The binder covers a mostly β-sheet surface of Cas2, a CRISPR-associated endoribonuclease from Thermotogaceae: an exposed strand edge, the hydrophobic face beside it, and the neighbouring helix and loops.

Target sequence: MSGTPGYLVSYDVSDDRRRRKVERIISERGVRIQYSCFYCPVDRRAILNLLIRLMKIIDKTKDSIIAVSLSKDWEKLTIGTLRNPVASRRNERRVI

Starting minibinder, 85 residues: SAEFLSFEELSEEERRRLRRKFPRAYALAVALYAIAKLSKDNSPEAKRKRKKLEELNERLDKAARAGDKKEQNKVIEEIINVALS

Predicted starting complex, target first:
């Protein structure tokens, strides 16, 4: 079997409270690799469930979210700043 | 709205729309594909290209956090050019 599926999740959420909640939920399944962009090493069912949860939080008239499936070889993208610096903190919740 | 796309299966119109609506996500996806394709290439050129893309991603991150739209657009264009060169 070639590599594990993964998804780039990007969002545009202007409200600070909604944005922090979106980020907390995405962080359960992925790691930040850029401002408002996470990588989620999960399968298609998990990413669709994630999107369903996020849709309950966002303001559909103001906010946008996208999940983009990447090729199976993307797992080799762990070099440098595209590495998962947040993964070492996966058990640490944000202080709210 | 929420969207679900497969980057490898994008039509030209879908690609243009993604670039227009989510330019940072588009640039990052292009960069990640370029880095993945370079993963087997240990040449100095491939290493330099990977490092350049990582540096540009950090620069884009800083510009986005600062709300600097002019810098963001400039870096996005450079990422795409480097990744596709």
């Amino acid at each position: 079997m070639s590599g594990t599926p993964g998804y780039l999740v990007s969002y545009d959420v202007s409200d600070d409270r909604r944005r922090r909640k979106v980020e907390r939920i995405i962080s359960e399944r992925g790691v930040r690799i850029q401002y408002s962009c996470f990588y989620c090493p999960v399968d298609r069912r998990a990413i669709l469930n994630l999107l369903i949860r996020l849709m309950k939080i966002i303001d559909k008239t103001k906010d946008s979210i996208i999940a983009v499936s990447l090729s199976k070889d993307w797992e080799k993208l762990t070099i440098g700043t595209l590495r998962n610096p947040v993964a070492s903190r996966r058990n640490e919740r944000r202080v709210i | 709205s929420a969207e679900f796309l497969s980057f490898e299966e994008l039509s030209e119109e879908e690609r243009r729309r993604l670039r227009r609506k989510f330019p940072r996500a588009y640039a990052l996806a292009v960069a990640l594909y370029a880095i993945a394709k370079l993963s087997k290439d240990n040449s100095p050129e491939a290493k330099r290209k990977r490092k350049k893309l990582e540096e540009l991603n950090e620069r884009l991150d800083k510009a986005a956090r600062a709300g600097d739209k002019k810098e963001q657009n400039k870096v996005i264009e450079e990422i795409i050019n480097v990744a596709l060169s």

The binder's N-terminal strand extends the target's sheet through backbone hydrogen bonds to target Asp63, Ile65, Ala67 and Ser69. Its second helix lays hydrophobic side chains against the target, and its third meets target Gln34 and Tyr35. All structures and outcomes here come from computer prediction, not from measurement. Each mutant is compared with its parent, the best design up to that point.

## Ala25→Tyr/Leu32→Met

In the binder's second helix, Ala25 grazes target Leu8 and Ser10, while Leu32 rests on target Leu77 and Leu82. Applied together, the edits yield a far looser predicted binder. The mutant has no reliable placement on the target. Tyrosine may be too large for the space over the sheet, but its effect cannot be separated from the methionine's.

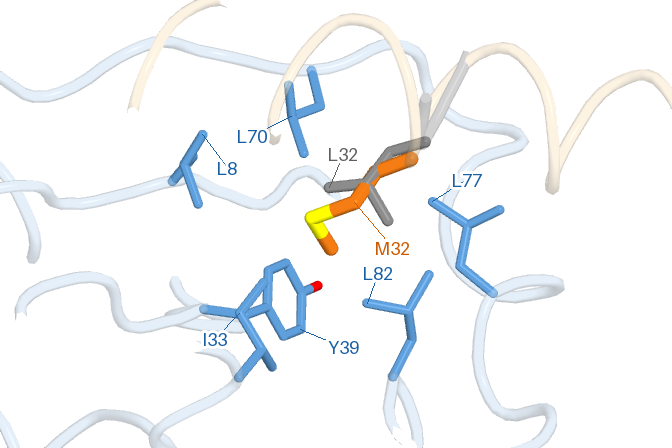
Leu32→Met, overlaid on the parent's pose, with the old side chain gray, the new one orange and target residues, including Leu70, Leu77 and Leu82, blue. Here and below, any dashes link polar atoms that lie close in one sampled model; the description keeps to bonds found in a majority of the models.

## Phe22→Leu/Leu28→Met

Binder Phe22, in a loop, covers target Ser64, Ile65 and Ile66, and Leu28, in the second helix, meets target Leu8, Ile33 and Cys37. This mutant's predicted grip is looser than before. Its position is too uncertain to read contacts from. Leucine may cover the strand less fully than a flat ring, or flexible methionine may fit less snugly than leucine.

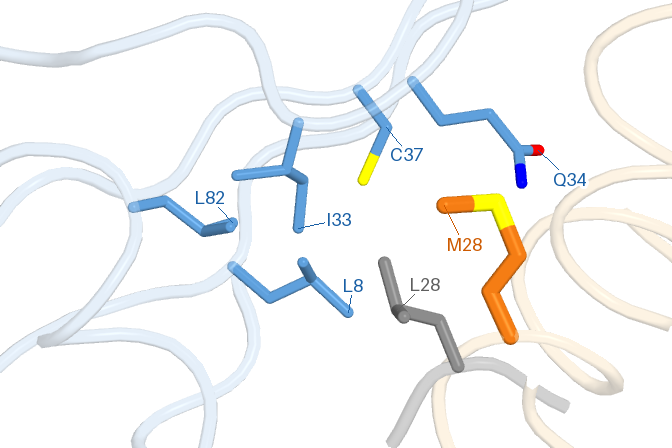
Leu28→Met beside target Leu8, Ile33 and Cys37.

## Ser6→Gln/Ala25→Tyr

Ser6, on the binder's strand, brushes target Ser69, and binder Ala25 lies near target Leu8 and Ser10. For binding, the pair is computed to be unfavorable. No dependable arrangement emerges. Tyrosine at position 25 has now fared poorly with different partners, which suggests crowding without proving it.

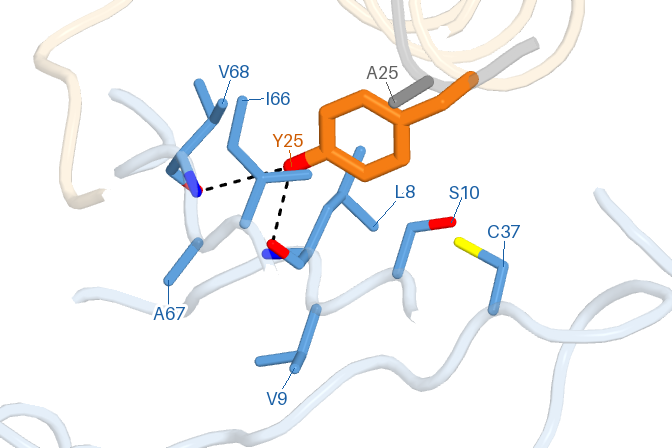
Ala25→Tyr facing target Leu8, Ser10, Ile66 and Val68.

## Ala29→Ser/Ser39→Gly

Binder Ala29, in the second helix, lightly touches target Leu8 and Leu70, and Ser39, in the following loop, just reaches target Lys76. The edits are predicted to stabilize the complex, and this mutant becomes the parent.

Ser29 keeps its light contacts and adds target Val68, while Gly39 grazes target Leu77. Binder Leu32 gains target Leu70, and binder Leu28 loses target Ile33. A more flexible loop might let the helix settle differently, though either edit could be responsible.

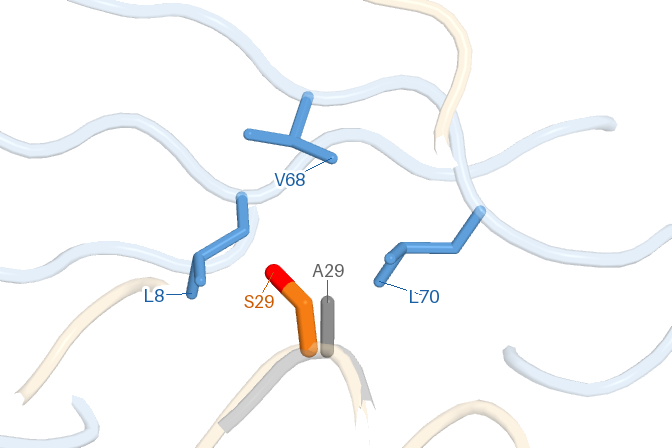
Ala29→Ser next to target Leu8, Val68 and Leu70.

## Ser29→Phe/Glu54→Tyr

Binder Ser29 skims target Leu8, Val68 and Leu70, and Glu54, in the third helix, leans on target Thr81. With these edits, the modelled association seems to deteriorate sharply.

Phe29 packs against target Leu8 and Leu70, but Tyr54 finds no lasting partner. Binder Leu32 loses target Leu70, and binder Asn57 loses its hydrogen bond to the backbone of target Ile33. The ring at position 29 may act as a wedge, gaining contact at its neighbours' expense.

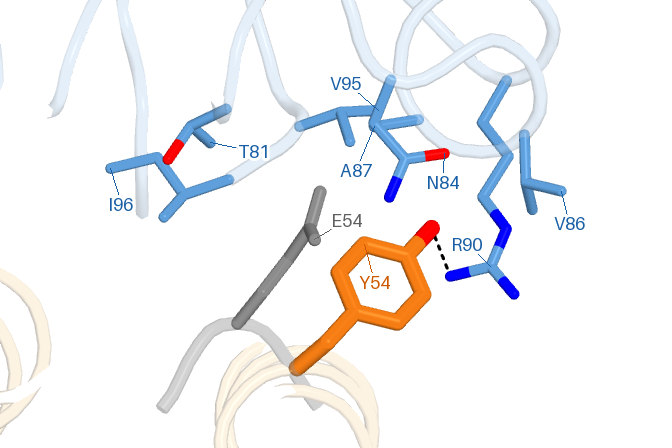
Glu54→Tyr with target Thr81, Asn84 and Val86.

## Phe4→Trp/Arg65→Phe

Phe4, on the binder's strand, nestles among target Tyr7, Arg44, Ile47, Leu48, Leu51 and Ala67. Binder Arg65, in the third helix, lies on target Tyr35, near the like charge of target Arg32. The edits yield a binder expected to be far looser. It cannot be placed with confidence. Removing a charge repulsion should help in principle, so tryptophan's bulk is a plausible, unproven cause.

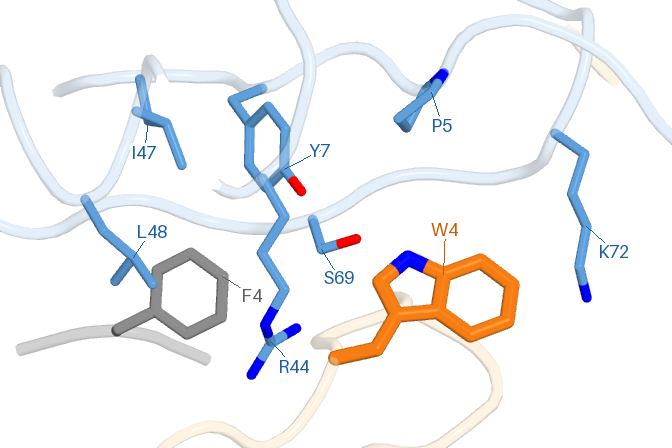
Phe4→Trp, overlaid on the parent's pose, among target Tyr7, Arg44, Ile47 and Leu48.

## Ile35→Glu/Glu58→Arg

Ile35, in the binder's second helix, contacts target Thr78, Thr81 and Leu82, while Glu58, in the third, has no regular partner. The mutant's computed grip is much looser than the parent's. Neither new residue holds onto the target, the binder shifts, and its Phe4 loses target Tyr7 and Arg44. A carboxylate, which is costly to strip of water, probably makes a poor replacement for a packed isoleucine.

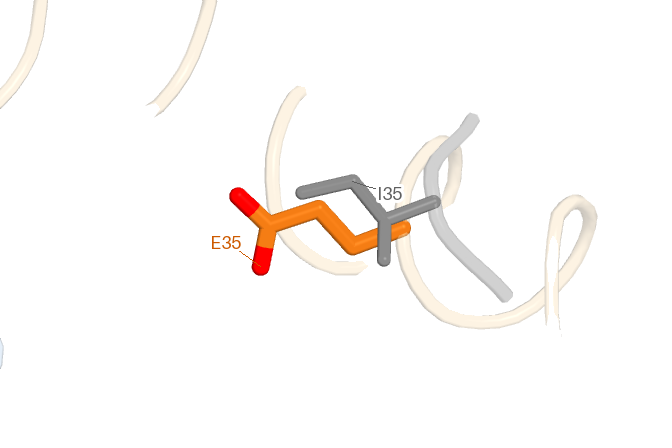
Ile35→Glu, with the parent overlaid on the mutant's pose and no target residue near enough to draw.

## Glu3→Asp

Binder Glu3 pairs its backbone with target Ile65 and Ala67 and lies against target Ile66. The edit is predicted to be unfavorable. Asp3 keeps all these contacts, although binder Glu54 loses target Thr81. The local contacts do not explain the result, but aspartate's low preference for β-strands may.

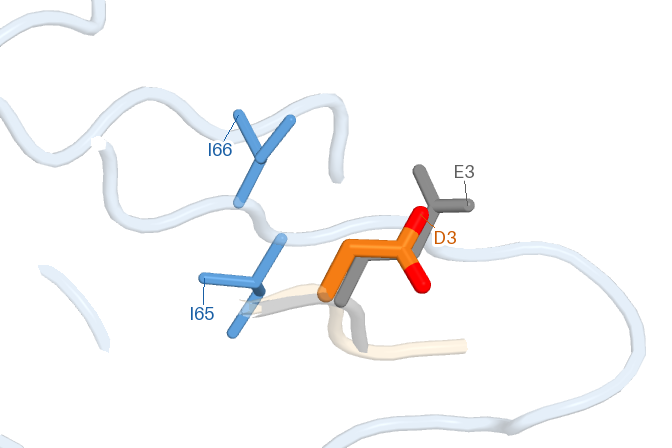
Glu3→Asp alongside target Ile65 and Ile66.

## Ala25→Leu/Asn57→Gln

Binder Ala25 sits close to target Leu8, Ser10 and Cys37. Asn57, in the third helix, hydrogen-bonds to target Gln34 and the backbones of target Ile33 and Leu82. The pair greatly destabilizes the modelled complex. No trustworthy pose remains. Leucine may crowd the sheet, and glutamine's extra methylene may carry the amide past its partners.

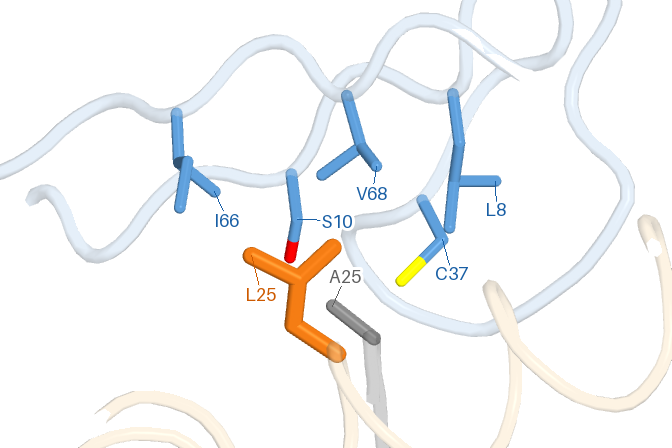
Ala25→Leu, overlaid on the parent's pose, near target Leu8, Ser10 and Cys37.

## Ser29→Pro

Binder Ser29 lies mid-helix, in light contact with target Leu8, Val68 and Leu70. With proline, the predicted association seems to deteriorate severely, and the binder's placement becomes uncertain. Proline lacks the backbone NH needed for helical hydrogen bonding, so it likely distorts a helix that carries much of the interface.

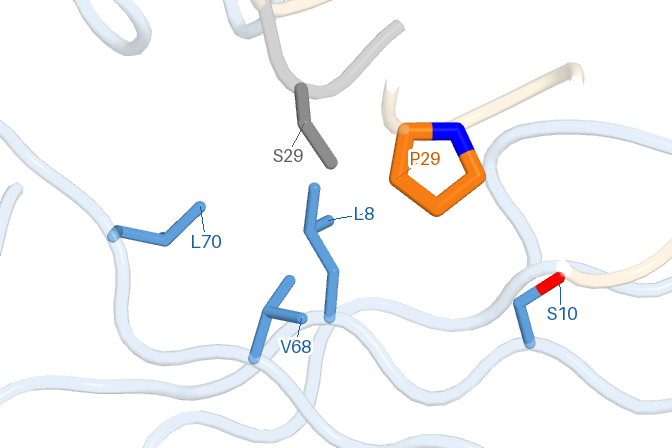
Ser29→Pro opposite target Leu8, Val68 and Leu70.

## Glu8→Asp

Glu8, in the loop after the binder's strand, rests against target Ser71. The edit yields a binder predicted to be about equivalent to the parent, and it is not kept. Asp8 only grazes that serine, while binder Leu32 gains target Thr78. This loop apparently tolerates a shorter side chain of the same charge.

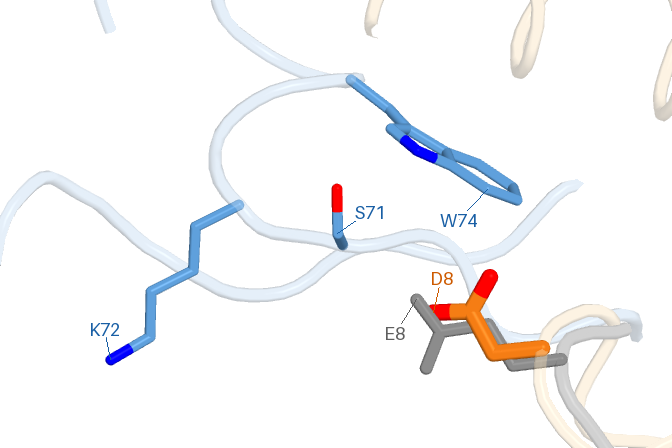
Glu8→Asp by target Ser71, Lys72 and Trp74.

## Glu8→Arg/Leu28→Tyr

Binder Glu8 touches target Ser71, and binder Leu28 fits against target Gln34 and Cys37. This mutant's grip is expected to be far looser than before. Its contacts cannot be read reliably. Arginine could be repelled by target Lys72, or tyrosine could overfill the leucine's site.

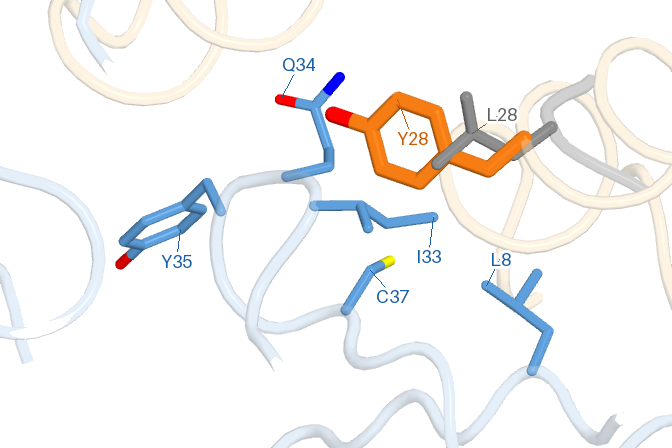
Leu28→Tyr, overlaid on the parent's pose, with target Ile33, Gln34 and Cys37.

## Ala36→Leu/Arg50→Gln

Ala36, late in the binder's second helix, brushes target Trp74 and Thr78, while Arg50, in the third, makes no consistent contact. The computed effect is strongly unfavorable. No clear binding mode is found. Leucine may hold the helix away from the target, though losing the arginine could also disturb the binder's own fold.

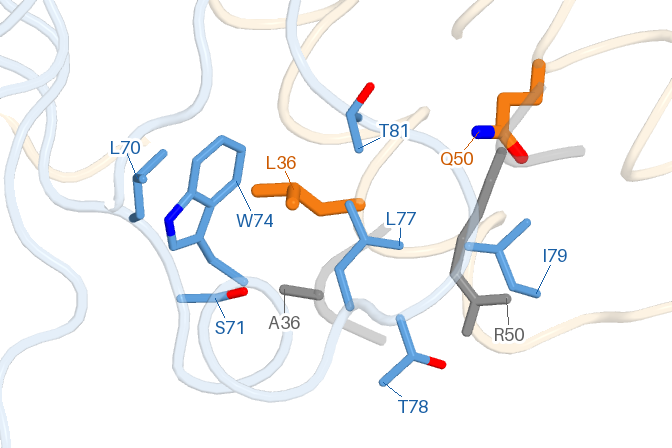
Ala36→Leu/Arg50→Gln with target Trp74, Leu77 and Thr78.

## Leu18→Phe

Leu18, in the binder's first helix, only just reaches target Ile66. The edit stabilizes the predicted complex and is carried forward.

Phe18 packs against both Ile66 and Val68 of the target. Binder Leu28 regains target Ile33, while binder Glu3 and Phe22 lose target Ile66 and Tyr11, respectively. The gain belongs to this single edit, probably because the ring spans a hydrophobic gap that leucine leaves open.

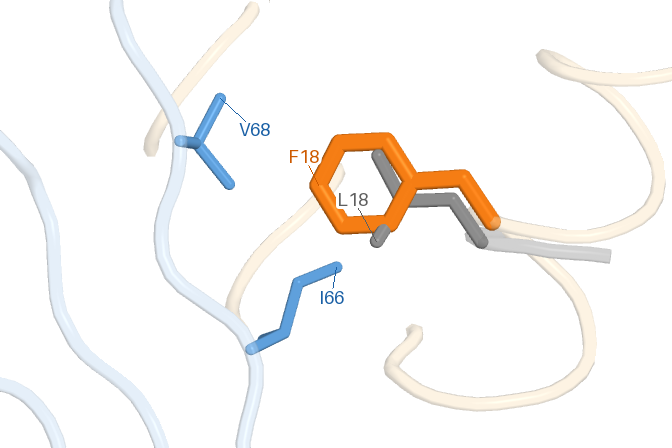
Leu18→Phe over target Ile66 and Val68.

## Phe22→Tyr/Arg65→Tyr

Binder Phe22 covers target Ser64, Ile65 and Ile66, and binder Arg65 lies on target Tyr35, near target Arg32. With these tyrosines, the computed association seems to deteriorate.

Tyr65 keeps target Tyr35 and hydrogen-bonds to target Arg90, but Tyr22 retains only target Ile66. Binder Arg24 also loses a hydrogen bond to target Ser36. The hydroxyl at position 22 may displace the ring, costing more than the new bond returns.

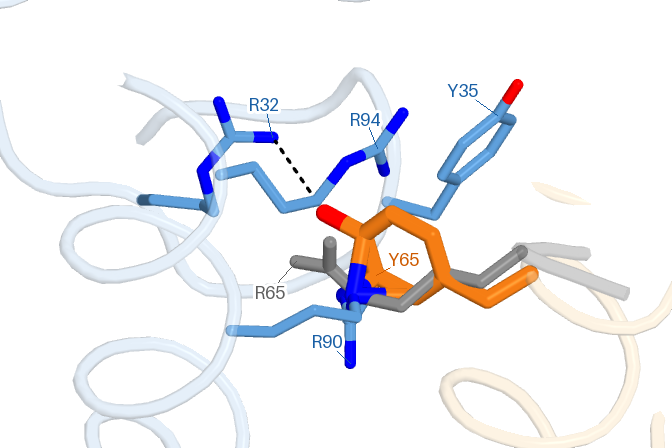
Arg65→Tyr among target Arg32, Tyr35 and Arg90.

## Phe7→Val

Just beyond the binder's strand, Phe7 pairs its backbone with target Ser69 and contacts target Leu70. Valine here yields a much looser binder in the prediction. Val7 has no stable contact, and binder Arg24 and Glu54 lose target Ser36 and Thr81, respectively. The large ring likely anchors the strand's end and helps position the helices.

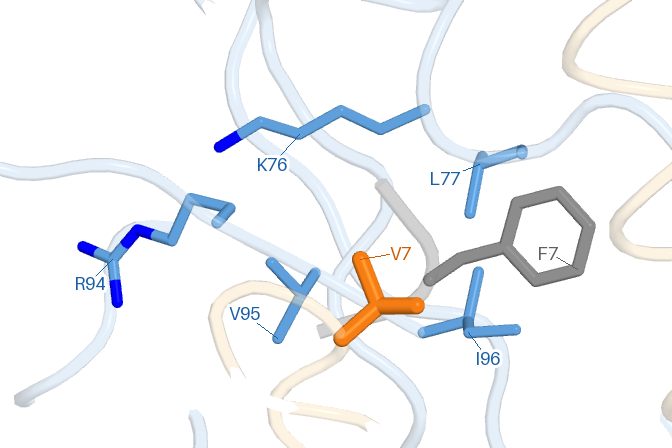
Phe7→Val, with the parent overlaid on the mutant's pose and target residues including Lys76 and Leu77.

## Glu3→Asp/Leu5→Val

Binder Glu3 and Leu5 pair with the target backbone at Ile65, Ala67 and Ser69, and Leu5 also touches target Ile66. The mutant's modelled grip is looser than the parent's.

The pairing survives, Asp3 gains target Ile66 and a salt bridge to target Arg93, and Val5 adds target Val68, though binder Leu28 loses target Ile33. These mostly added contacts do not explain the outcome, which does agree with that of Glu3→Asp alone.

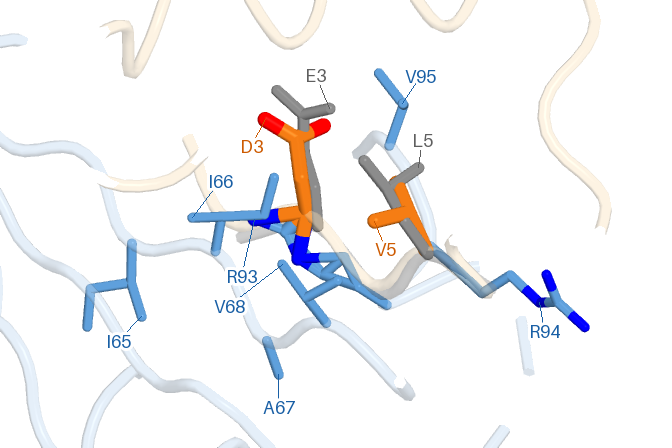
Glu3→Asp/Leu5→Val with target Ile66, Val68 and Arg93.

## Phe4→Leu/Lys74→Arg

Binder Phe4 sits among target Tyr7, Arg44, Ile47, Leu48 and Leu51, while Lys74, in the fourth helix, has no persistent target contact. The pair is predicted to be favorable, and the mutant becomes the parent.

Leu4 fits against target Tyr7, Leu48 and Ala67, binder Phe22 regains target Tyr11, and Arg74 stays unengaged. The smaller leucine may let the strand seat more comfortably, although an indirect contribution from arginine cannot be excluded.

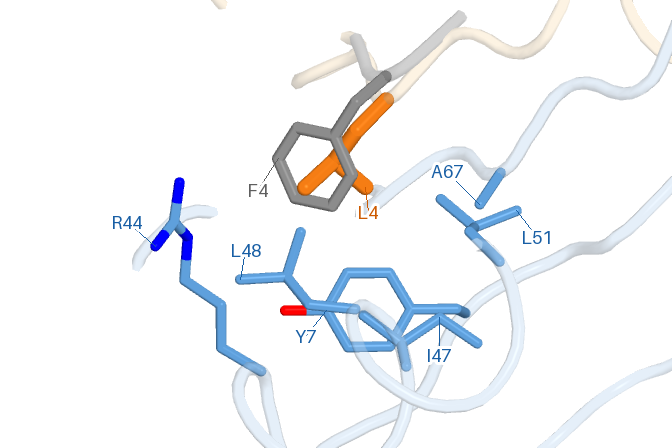
Phe4→Leu among target Tyr7, Leu48, Leu51 and Ala67.

## What the target wants

The best design carries Phe4→Leu/Leu18→Phe/Ala29→Ser/Ser39→Gly/Lys74→Arg. It is predicted to bind far better than the starting design, with a confidently modelled interface.

Final sequence: SAELLSFEELSEEERRRFRRKFPRAYALSVALYAIAKLGKDNSPEAKRKRKKLEELNERLDKAARAGDKKEQNRVIEEIINVALS

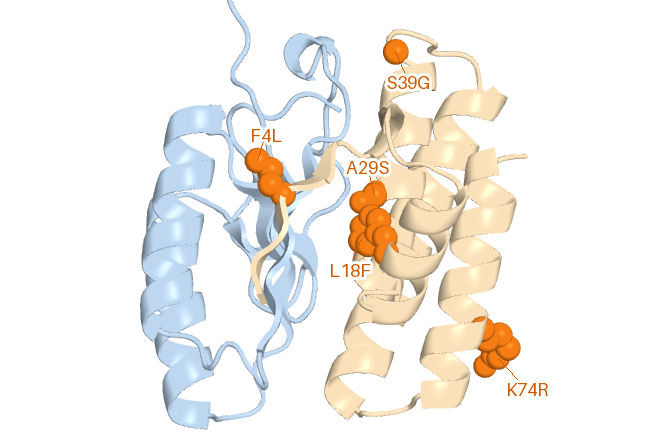
The final complex, with the target pale blue, the binder pale orange and side chains that differ from the start as orange spheres.

The predictions favor a binder strand paired with the target's edge from Asp63 to Ser69, with glutamate rather than aspartate at binder position 3, leucines at 4 and 5, and phenylalanine at 7. They also favor phenylalanines at binder positions 18 and 22, covering the hydrophobic patch around target Ile66.

Along the binder's second helix, the preferred pattern is small residues at 25, 29 and 36 between aliphatic ones at 28, 32 and 35. The polar side of the interface rests on binder Arg24, Asn57 and Asp61, which hydrogen-bond to the target from Ile33 to Ser36.

The clearest things to avoid, each tested alone, are proline at binder position 29, valine at 7 and aspartate at 3. Paired edits also caution against bulk at the small helix positions, tryptophan at 4, charge at 35 and a longer amide at 57. Extra contacts alone do not ensure a better prediction: added bulk seems to pay where it fills a gap and leaves the surrounding hydrogen bonds intact.